Interviewer: The target is the RCK C-terminal domain of the Trk system potassium uptake protein TrkA homolog from Methanocaldococcus jannaschii: LDLAIVGRGEAEILEFIIPEKAKVVNKKIKELGRPQDYLIIAIYDGDELKIPSGDTELKSGDRVLVLVKKDAADAIRKMFLE

The starting antibody Fv, numbered sequentially along each chain, is: VH: QVQLVQSGAEVKKPGASVKVSCKASGYDFRIYFIHWVRQAPGQGLEWMGRILALVNFIKYAPRLQDRVTMTRDTSTSTVYMELSSLRSEDTAVYYCARPGNKDKYYWGQGTTVTVSS VL: DVVMTQSPLSLPVTLGQPASISCKSSQSLLLSNGINFLNWFQQRPGQSPRRLIYWRSGQKSGVPDRFSGSGSGTDFTLKISRVEAEDVGVYYCMQDLVVPDTFGQGTRLEIK

Predicted structure:
Amino acid sequence: LDLAIVGRGEAEILEFIIPEKAKVVNKKIKELGRPQDYLIIAIYDGDELKIPSGDTELKSGDRVLVLVKKDAADAIRKMFLE
Amino acid sequence: QVQLVQSGAEVKKPGASVKVSCKASGYDFRIYFIHWVRQAPGQGLEWMGRILALVNFIKYAPRLQDRVTMTRDTSTSTVYMELSSLRSEDTAVYYCARPGNKDKYYWGQGTTVTVSS
Amino acid sequence: DVVMTQSPLSLPVTLGQPASISCKSSQSLLLSNGINFLNWFQQRPGQSPRRLIYWRSGQKSGVPDRFSGSGSGTDFTLKISRVEAEDVGVYYCMQDLVVPDTFGQGTRLEIK
């Protein structure tokens, strides 16, 4: 996680709870598109931290913190919520 | 052995500010959210916000966002809640709390803040 | 904000008898796989609160099995199968699906 490089004002942190019908449900992180536009910082199953890796599966109800470039934020929001 | 220890009681006048500390020990302070919740005398619980120290990620209750500031000091494993422009209705016990794995939930001992003329 | 409404607000109970507390939310707290973002807390006199029920799905270490949660979506119930003297206190439901987190008004349980 290289927050110092991205933190020069061109990135933001988004928080999602993965909806039941989101397309990312049951997909592994490595299977998601746009890998250059975001970094998953943390995944919480309720209060339990799951360390993100390419093999980590996203589940409905997971709380996900994602660092994104500001110009990609809307697209990434749609990717996790829709 | 998770512990949250808060700063002592405060008496303030309307219009002043108060800063309450919450020192965490017994776990990796950086990776768990710490919440602030207050309770006016004889009243219920009101959520004020939460902070994740790892990346300084903060959410405030919208009703308080203009007056509340949460900060952290990772070197001392301490979070702070500062409430400005105090009013008599801000008289309350202020708690910090850390959600736990599954059924555990850890609370500080509470800090009484009294706002009186 | 999601409004959490508890009933009753005052609950006198005879020792050894069951007790039941209702909590209703102004919007659904249910996500898939039966997960509801609802918590129950107990606050004994003079103490900080403690969590009894996590996500309706269970209670764990340090919580007696006489406490159980049920319900889904917008209607939830905390049940105590046999009330003991140590159960005196105020009980709160709380949702953590939508910011801000919100609590019910509290139900004061007393031994009559």

Designer: Every structure, and every verdict on whether a change helps, harms or maintains binding, is computed rather than measured.

Interviewer: How does the first round go, with heavy-chain p.Ile31Trp?

Designer: It scores above the start and becomes the current lead. This CDR-H1 position keeps its backbone hydrogen bond to target Tyr44 and its contact with target Leu49. The larger ring also reaches target Ile51, so it probably covers more hydrophobic surface.

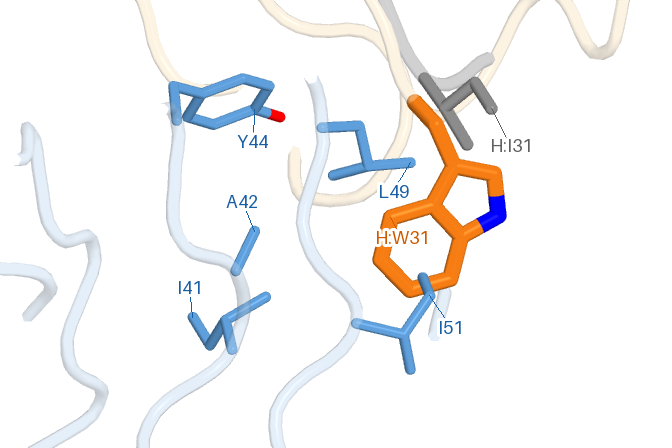
Heavy-chain p.Ile31Trp, with the old side chain gray, the new one orange, and target residues including Tyr44, Leu49 and Ile51 blue. In every panel, a dashed line is a polar contact in that particular model; some don't hold up in repeat predictions, and the text doesn't count them.

Interviewer: And heavy-chain p.Trp31Leu?

Designer: That scores level with the current lead, so tryptophan stays. Leucine gives up target Ile51 but keeps Tyr44 and Leu49, while new CDR-H2 contacts near the target's N-terminus may compensate.

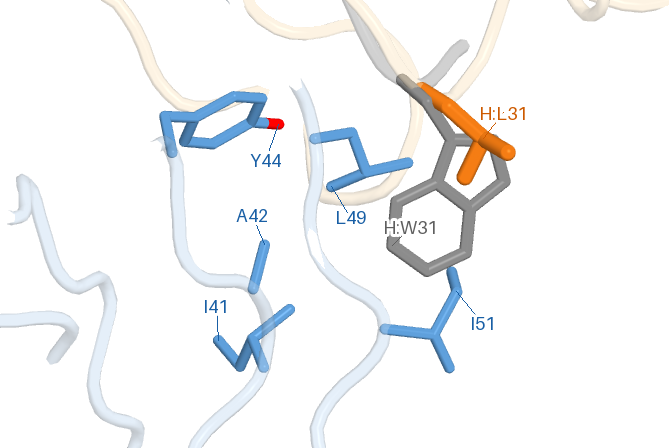
Heavy-chain p.Trp31Leu beside target Tyr44, Leu49 and Ile51.

Interviewer: What if heavy-chain p.Trp31Leu comes with light-chain p.Asp96Asn?

Designer: The pair scores above the current lead and replaces it. Leucine alone is neutral, which points to the CDR-L3 asparagine in this setting. Its backbone bonds to target Arg63 just as aspartate's does, so any benefit may come from removing a negative charge.

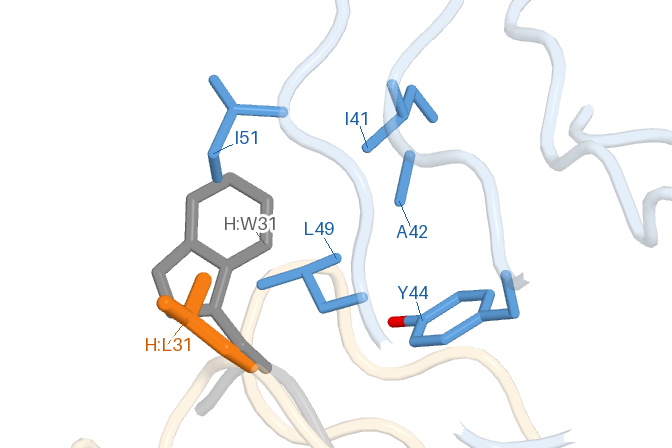
Heavy-chain p.Trp31Leu among target Ile41, Tyr44, Leu49 and Ile51.

Interviewer: Next, heavy-chain p.Arg50Leu with light-chain p.Trp55Leu?

Designer: This scores far below the current lead, and no reliable binding arrangement emerges. Heavy-chain Arg50, in CDR-H2, forms a salt bridge with target Glu15 that leucine cannot make. Light-chain Trp55 has no consistent contact, making the arginine the likelier loss.

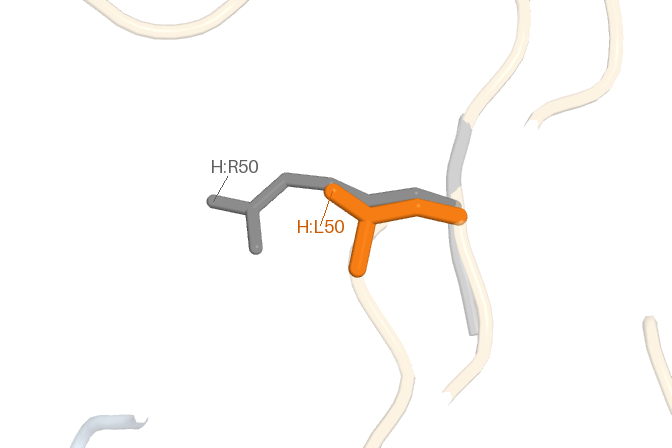
Heavy-chain p.Arg50Leu, with the old binder laid onto the new pose and no target residue near enough to draw.

Interviewer: What about heavy-chain p.Arg50Asn and p.Phe57Arg?

Designer: They score far below the current lead, leaving the binder's placement uncertain. Besides removing the salt bridge, they put a charge where an aromatic ring rests against target Ile13, Glu15 and Leu65. Either replacement could be responsible.

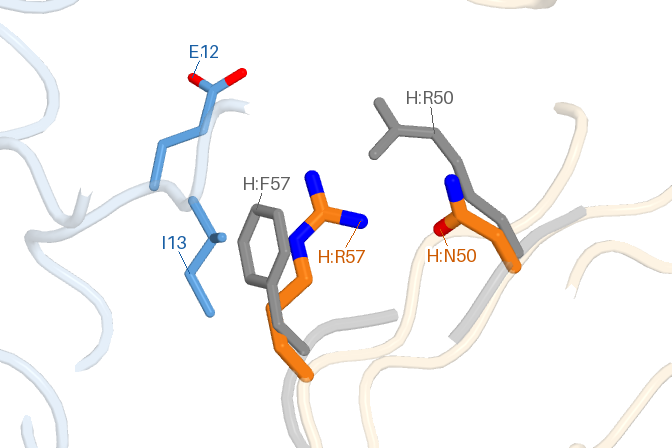
Heavy-chain p.Arg50Asn and p.Phe57Arg near target Glu12 and Ile13, with the old binder laid onto the new pose.

Interviewer: How does light-chain p.Gly58Asn fare?

Designer: It scores about the same and is not kept. Neither residue at this CDR-L2 position holds a steady contact with the target, which fits the lack of effect.

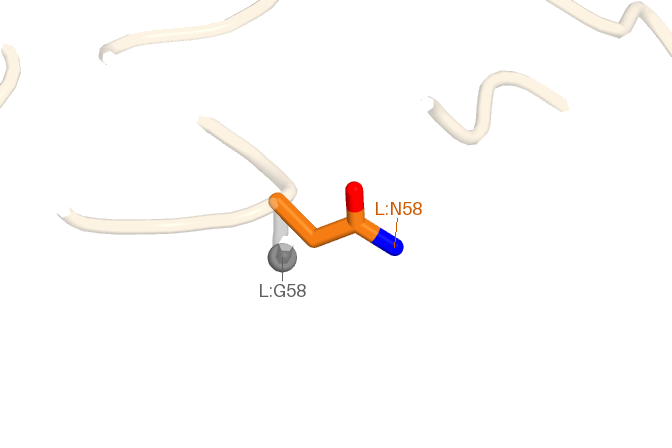
Light-chain p.Gly58Asn, with no target residue near enough to draw.

Interviewer: And heavy-chain p.Leu31Lys with p.Gly100His?

Designer: The result is a tie, so the current lead stands. Lysine preserves the backbone bond to target Tyr44 and lies against target Leu49, presumably using its hydrocarbon stem. In CDR-H3, histidine only grazes target Asp47, as glycine does.

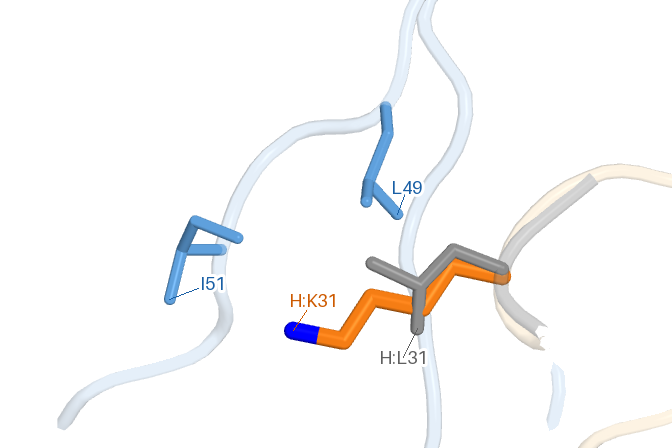
Heavy-chain p.Leu31Lys beside target Leu49 and Ile51.

Interviewer: What does heavy-chain p.Arg50Tyr do alone?

Designer: It scores far below the current lead, with no dependable model of the complex. This round isolates the arginine. Its salt bridge to target Glu15 apparently outweighs any repulsion from nearby target Arg63.

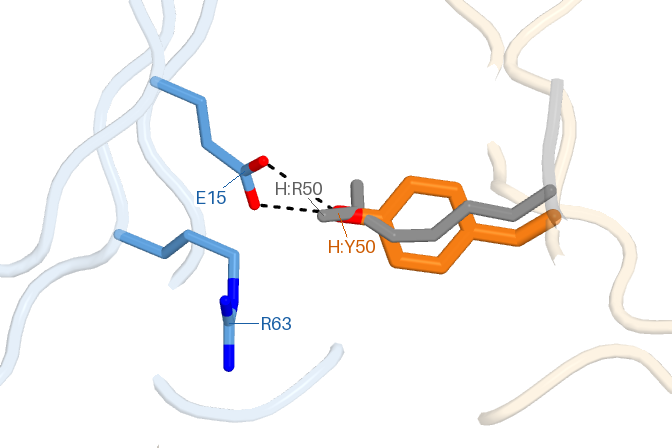
Heavy-chain p.Arg50Tyr with target Glu15 and Arg63.

Interviewer: Then heavy-chain p.Asn101Asp?

Designer: That scores slightly below the current lead. The CDR-H3 asparagine sits against target Glu48. Aspartate gains a backbone hydrogen bond there but brings two negative charges together, which probably costs a little more than the bond returns.

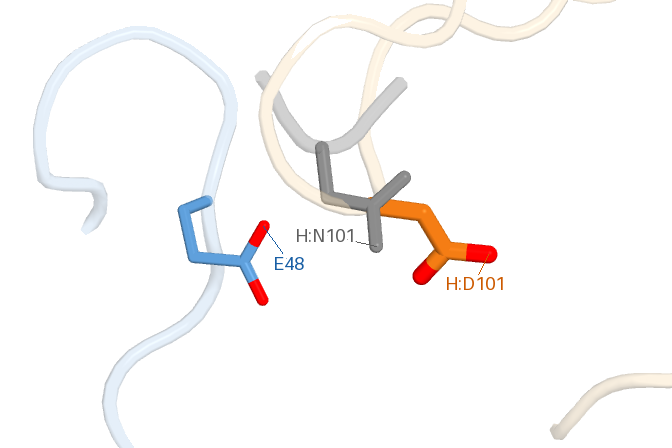
Heavy-chain p.Asn101Asp next to target Glu48.

Interviewer: What happens with light-chain p.Ser32Phe?

Designer: The variant scores below the current lead. In CDR-L1, serine touches target Glu20, whereas phenylalanine spreads across target Ile17, Pro19, Glu20, Ser60 and Gly61. However, light-chain Phe37 loses its hold on target Ile17. The ring may crowd a partly polar site and disturb existing packing.

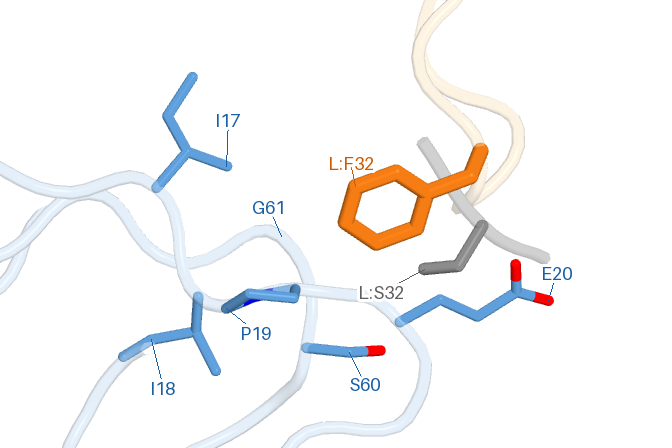
Light-chain p.Ser32Phe among target Ile17, Pro19, Glu20, Ser60 and Gly61.

Interviewer: Suppose heavy-chain p.Arg50Tyr is paired with light-chain p.Asn96His?

Designer: Together they score below the current lead. Here tyrosine hydrogen-bonds to target Glu15, and histidine retains the backbone bond to target Arg63. A neutral hydrogen bond seems an incomplete substitute for the salt bridge.

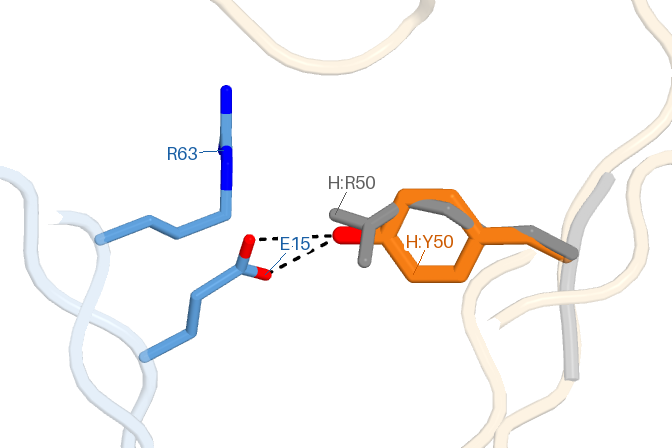
Heavy-chain p.Arg50Tyr near target Glu15 and Arg63.

Interviewer: How about heavy-chain p.Asp103Asn with light-chain p.Asn96Asp?

Designer: They score level with the current lead, and neither is kept. Light-chain Asp96 maintains the backbone bond to target Arg63 but sits near the like charge of target Asp47. Heavy-chain position 103, in CDR-H3, has no stable contact either way. Both replacements could be neutral, or their effects could cancel.

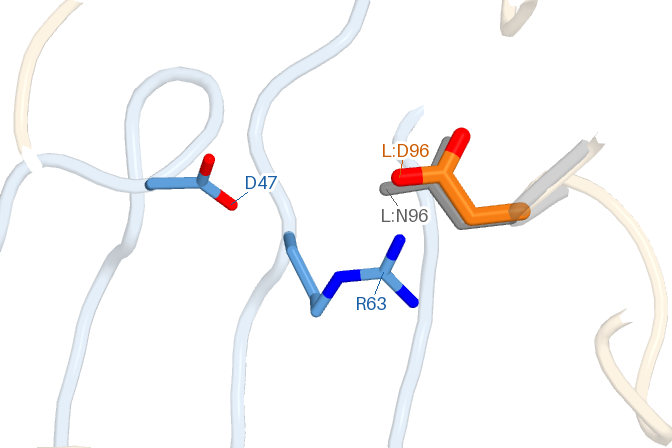
Light-chain p.Asn96Asp with target Asp47 and Arg63.

Interviewer: And heavy-chain p.Phe33Tyr with light-chain p.Leu97Trp?

Designer: The score is about even, leaving the current lead in place. Tyrosine stays against target Tyr44 and trades contact with target Leu65 for a hydrogen bond to target Glu15. Tryptophan settles onto target Ile17, which leucine only brushes. Other contacts come and go, with no evident net gain.

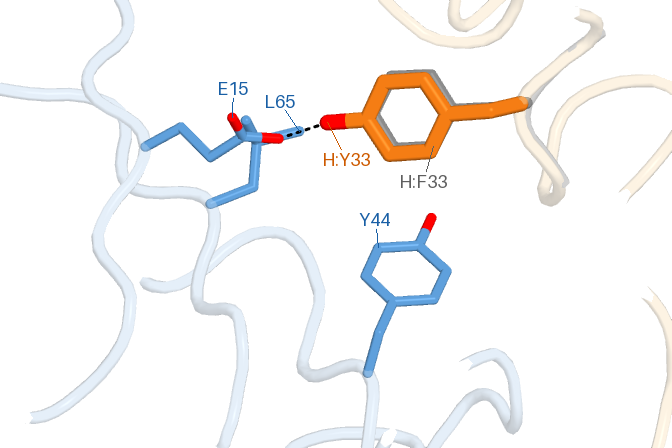
Heavy-chain p.Phe33Tyr beside target Glu15, Tyr44 and Leu65.

Interviewer: What of heavy-chain p.Asp103Asn with light-chain p.Leu31Val?

Designer: This combination scores above the current lead, and both replacements carry forward. Valine, in CDR-L1, keeps target Ile17 and lets go of target Gly61, while the asparagine makes no lasting contact. The contacts don't explain the gain, and neither replacement is tested alone.

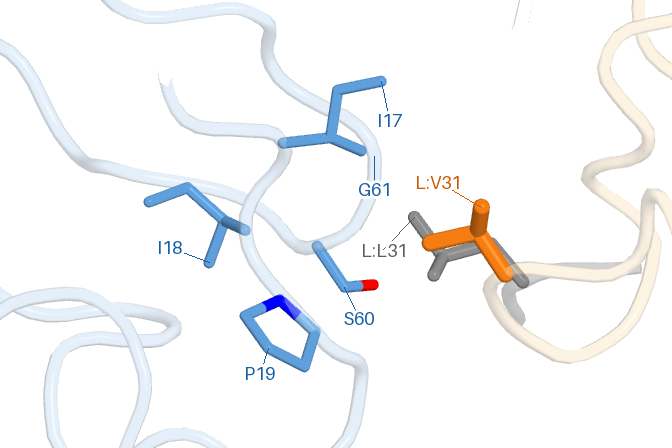
Light-chain p.Leu31Val near target Ile17, Ser60 and Gly61.

Interviewer: Where does heavy-chain p.Tyr32Phe land?

Designer: Slightly below the current lead. Both CDR-H1 rings lean on target Leu49, but light-chain Tyr54 loses its contact with target Gly46 and its bond to the backbone of target Asp47. The hydroxyl may therefore matter indirectly.

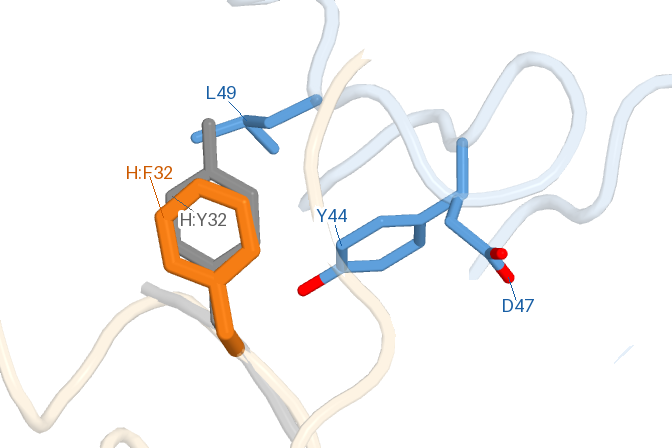
Heavy-chain p.Tyr32Phe with target Tyr44, Asp47 and Leu49.

Interviewer: And heavy-chain p.Lys59Leu?

Designer: It scores on a par with the current lead and is set aside. The CDR-H2 lysine touches target Asp2, while leucine just skims target Glu15. Neither contact appears to count for much.

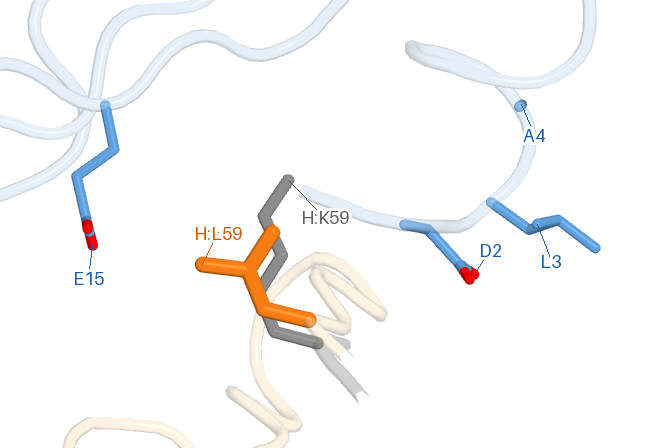
Heavy-chain p.Lys59Leu near target Asp2, Leu3, Ala4 and Glu15.

Interviewer: What comes of light-chain p.Asn33Pro?

Designer: Scoring slightly above the current lead, it takes over. Asparagine hardly reaches target Glu20, whereas proline rests against it. Proline also restricts the backbone and may steady CDR-L1 in a suitable shape.

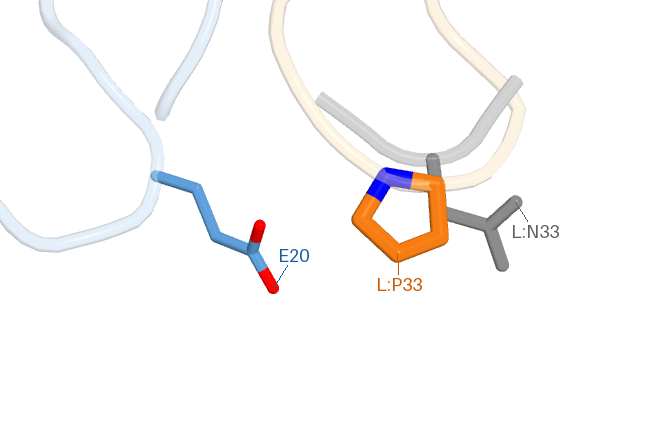
Light-chain p.Asn33Pro next to target Glu20.

Interviewer: How do heavy-chain p.Tyr32Asn and p.Gly100Asn do?

Designer: They score below the current lead. The tyrosine's packing against target Leu49 disappears, and both asparagines make only glancing contact with target Asp47. Losing the ring is a plausible cause, though the two replacements aren't separated.

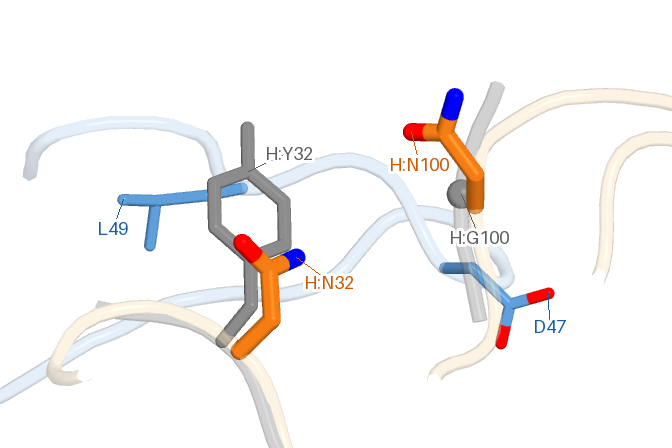
Heavy-chain p.Tyr32Asn and p.Gly100Asn with target Asp47 and Leu49.

Interviewer: Which design ranks highest overall?

Designer: The one carrying heavy-chain p.Ile31Leu and p.Asp103Asn with light-chain p.Leu31Val, p.Asn33Pro and p.Asp96Asn. It scores far above the start, and its interface is predicted with confidence: VH: QVQLVQSGAEVKKPGASVKVSCKASGYDFRLYFIHWVRQAPGQGLEWMGRILALVNFIKYAPRLQDRVTMTRDTSTSTVYMELSSLRSEDTAVYYCARPGNKNKYYWGQGTTVTVSS VL: DVVMTQSPLSLPVTLGQPASISCKSSQSLLVSPGINFLNWFQQRPGQSPRRLIYWRSGQKSGVPDRFSGSGSGTDFTLKISRVEAEDVGVYYCMQNLVVPDTFGQGTRLEIK

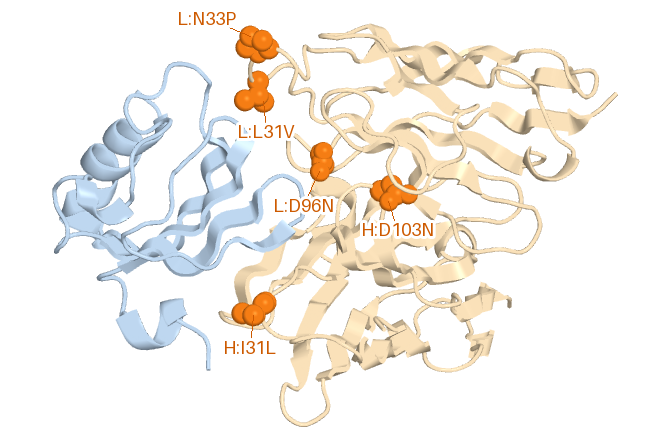
The final complex, with the target pale blue, the binder pale orange and side chains that differ from the start as orange spheres.

Interviewer: So what does this target want from a binder?

Designer: Most clearly, the predictions favor arginine at heavy-chain 50, paired with target Glu15, since every variant lacking it scores lower. Nearby, heavy-chain Val55 and Phe57 cover the hydrophobic patch of target Leu3, Ile13 and Leu65. Rings at heavy-chain 32 and 33 meet target Leu49 and Tyr44, with tyrosine slightly preferred at 32. Heavy-chain 31 bonds through its backbone and accepts leucine, tryptophan or, in a paired replacement, lysine.

They also favor compact residues at light-chain 31 to 33, where valine, serine and proline face target Ile17 and Glu20. Light-chain Arg51 and Arg56 pair with target Asp47 and Asp45 in the model, though neither is varied, and a neutral light-chain Asn96 appears to suit its place by target Arg63.

The predictions argue against adding negative charge beside the target's acidic stretch around Glu48, and against a bulky ring at light-chain 32, even though it touches more of the target.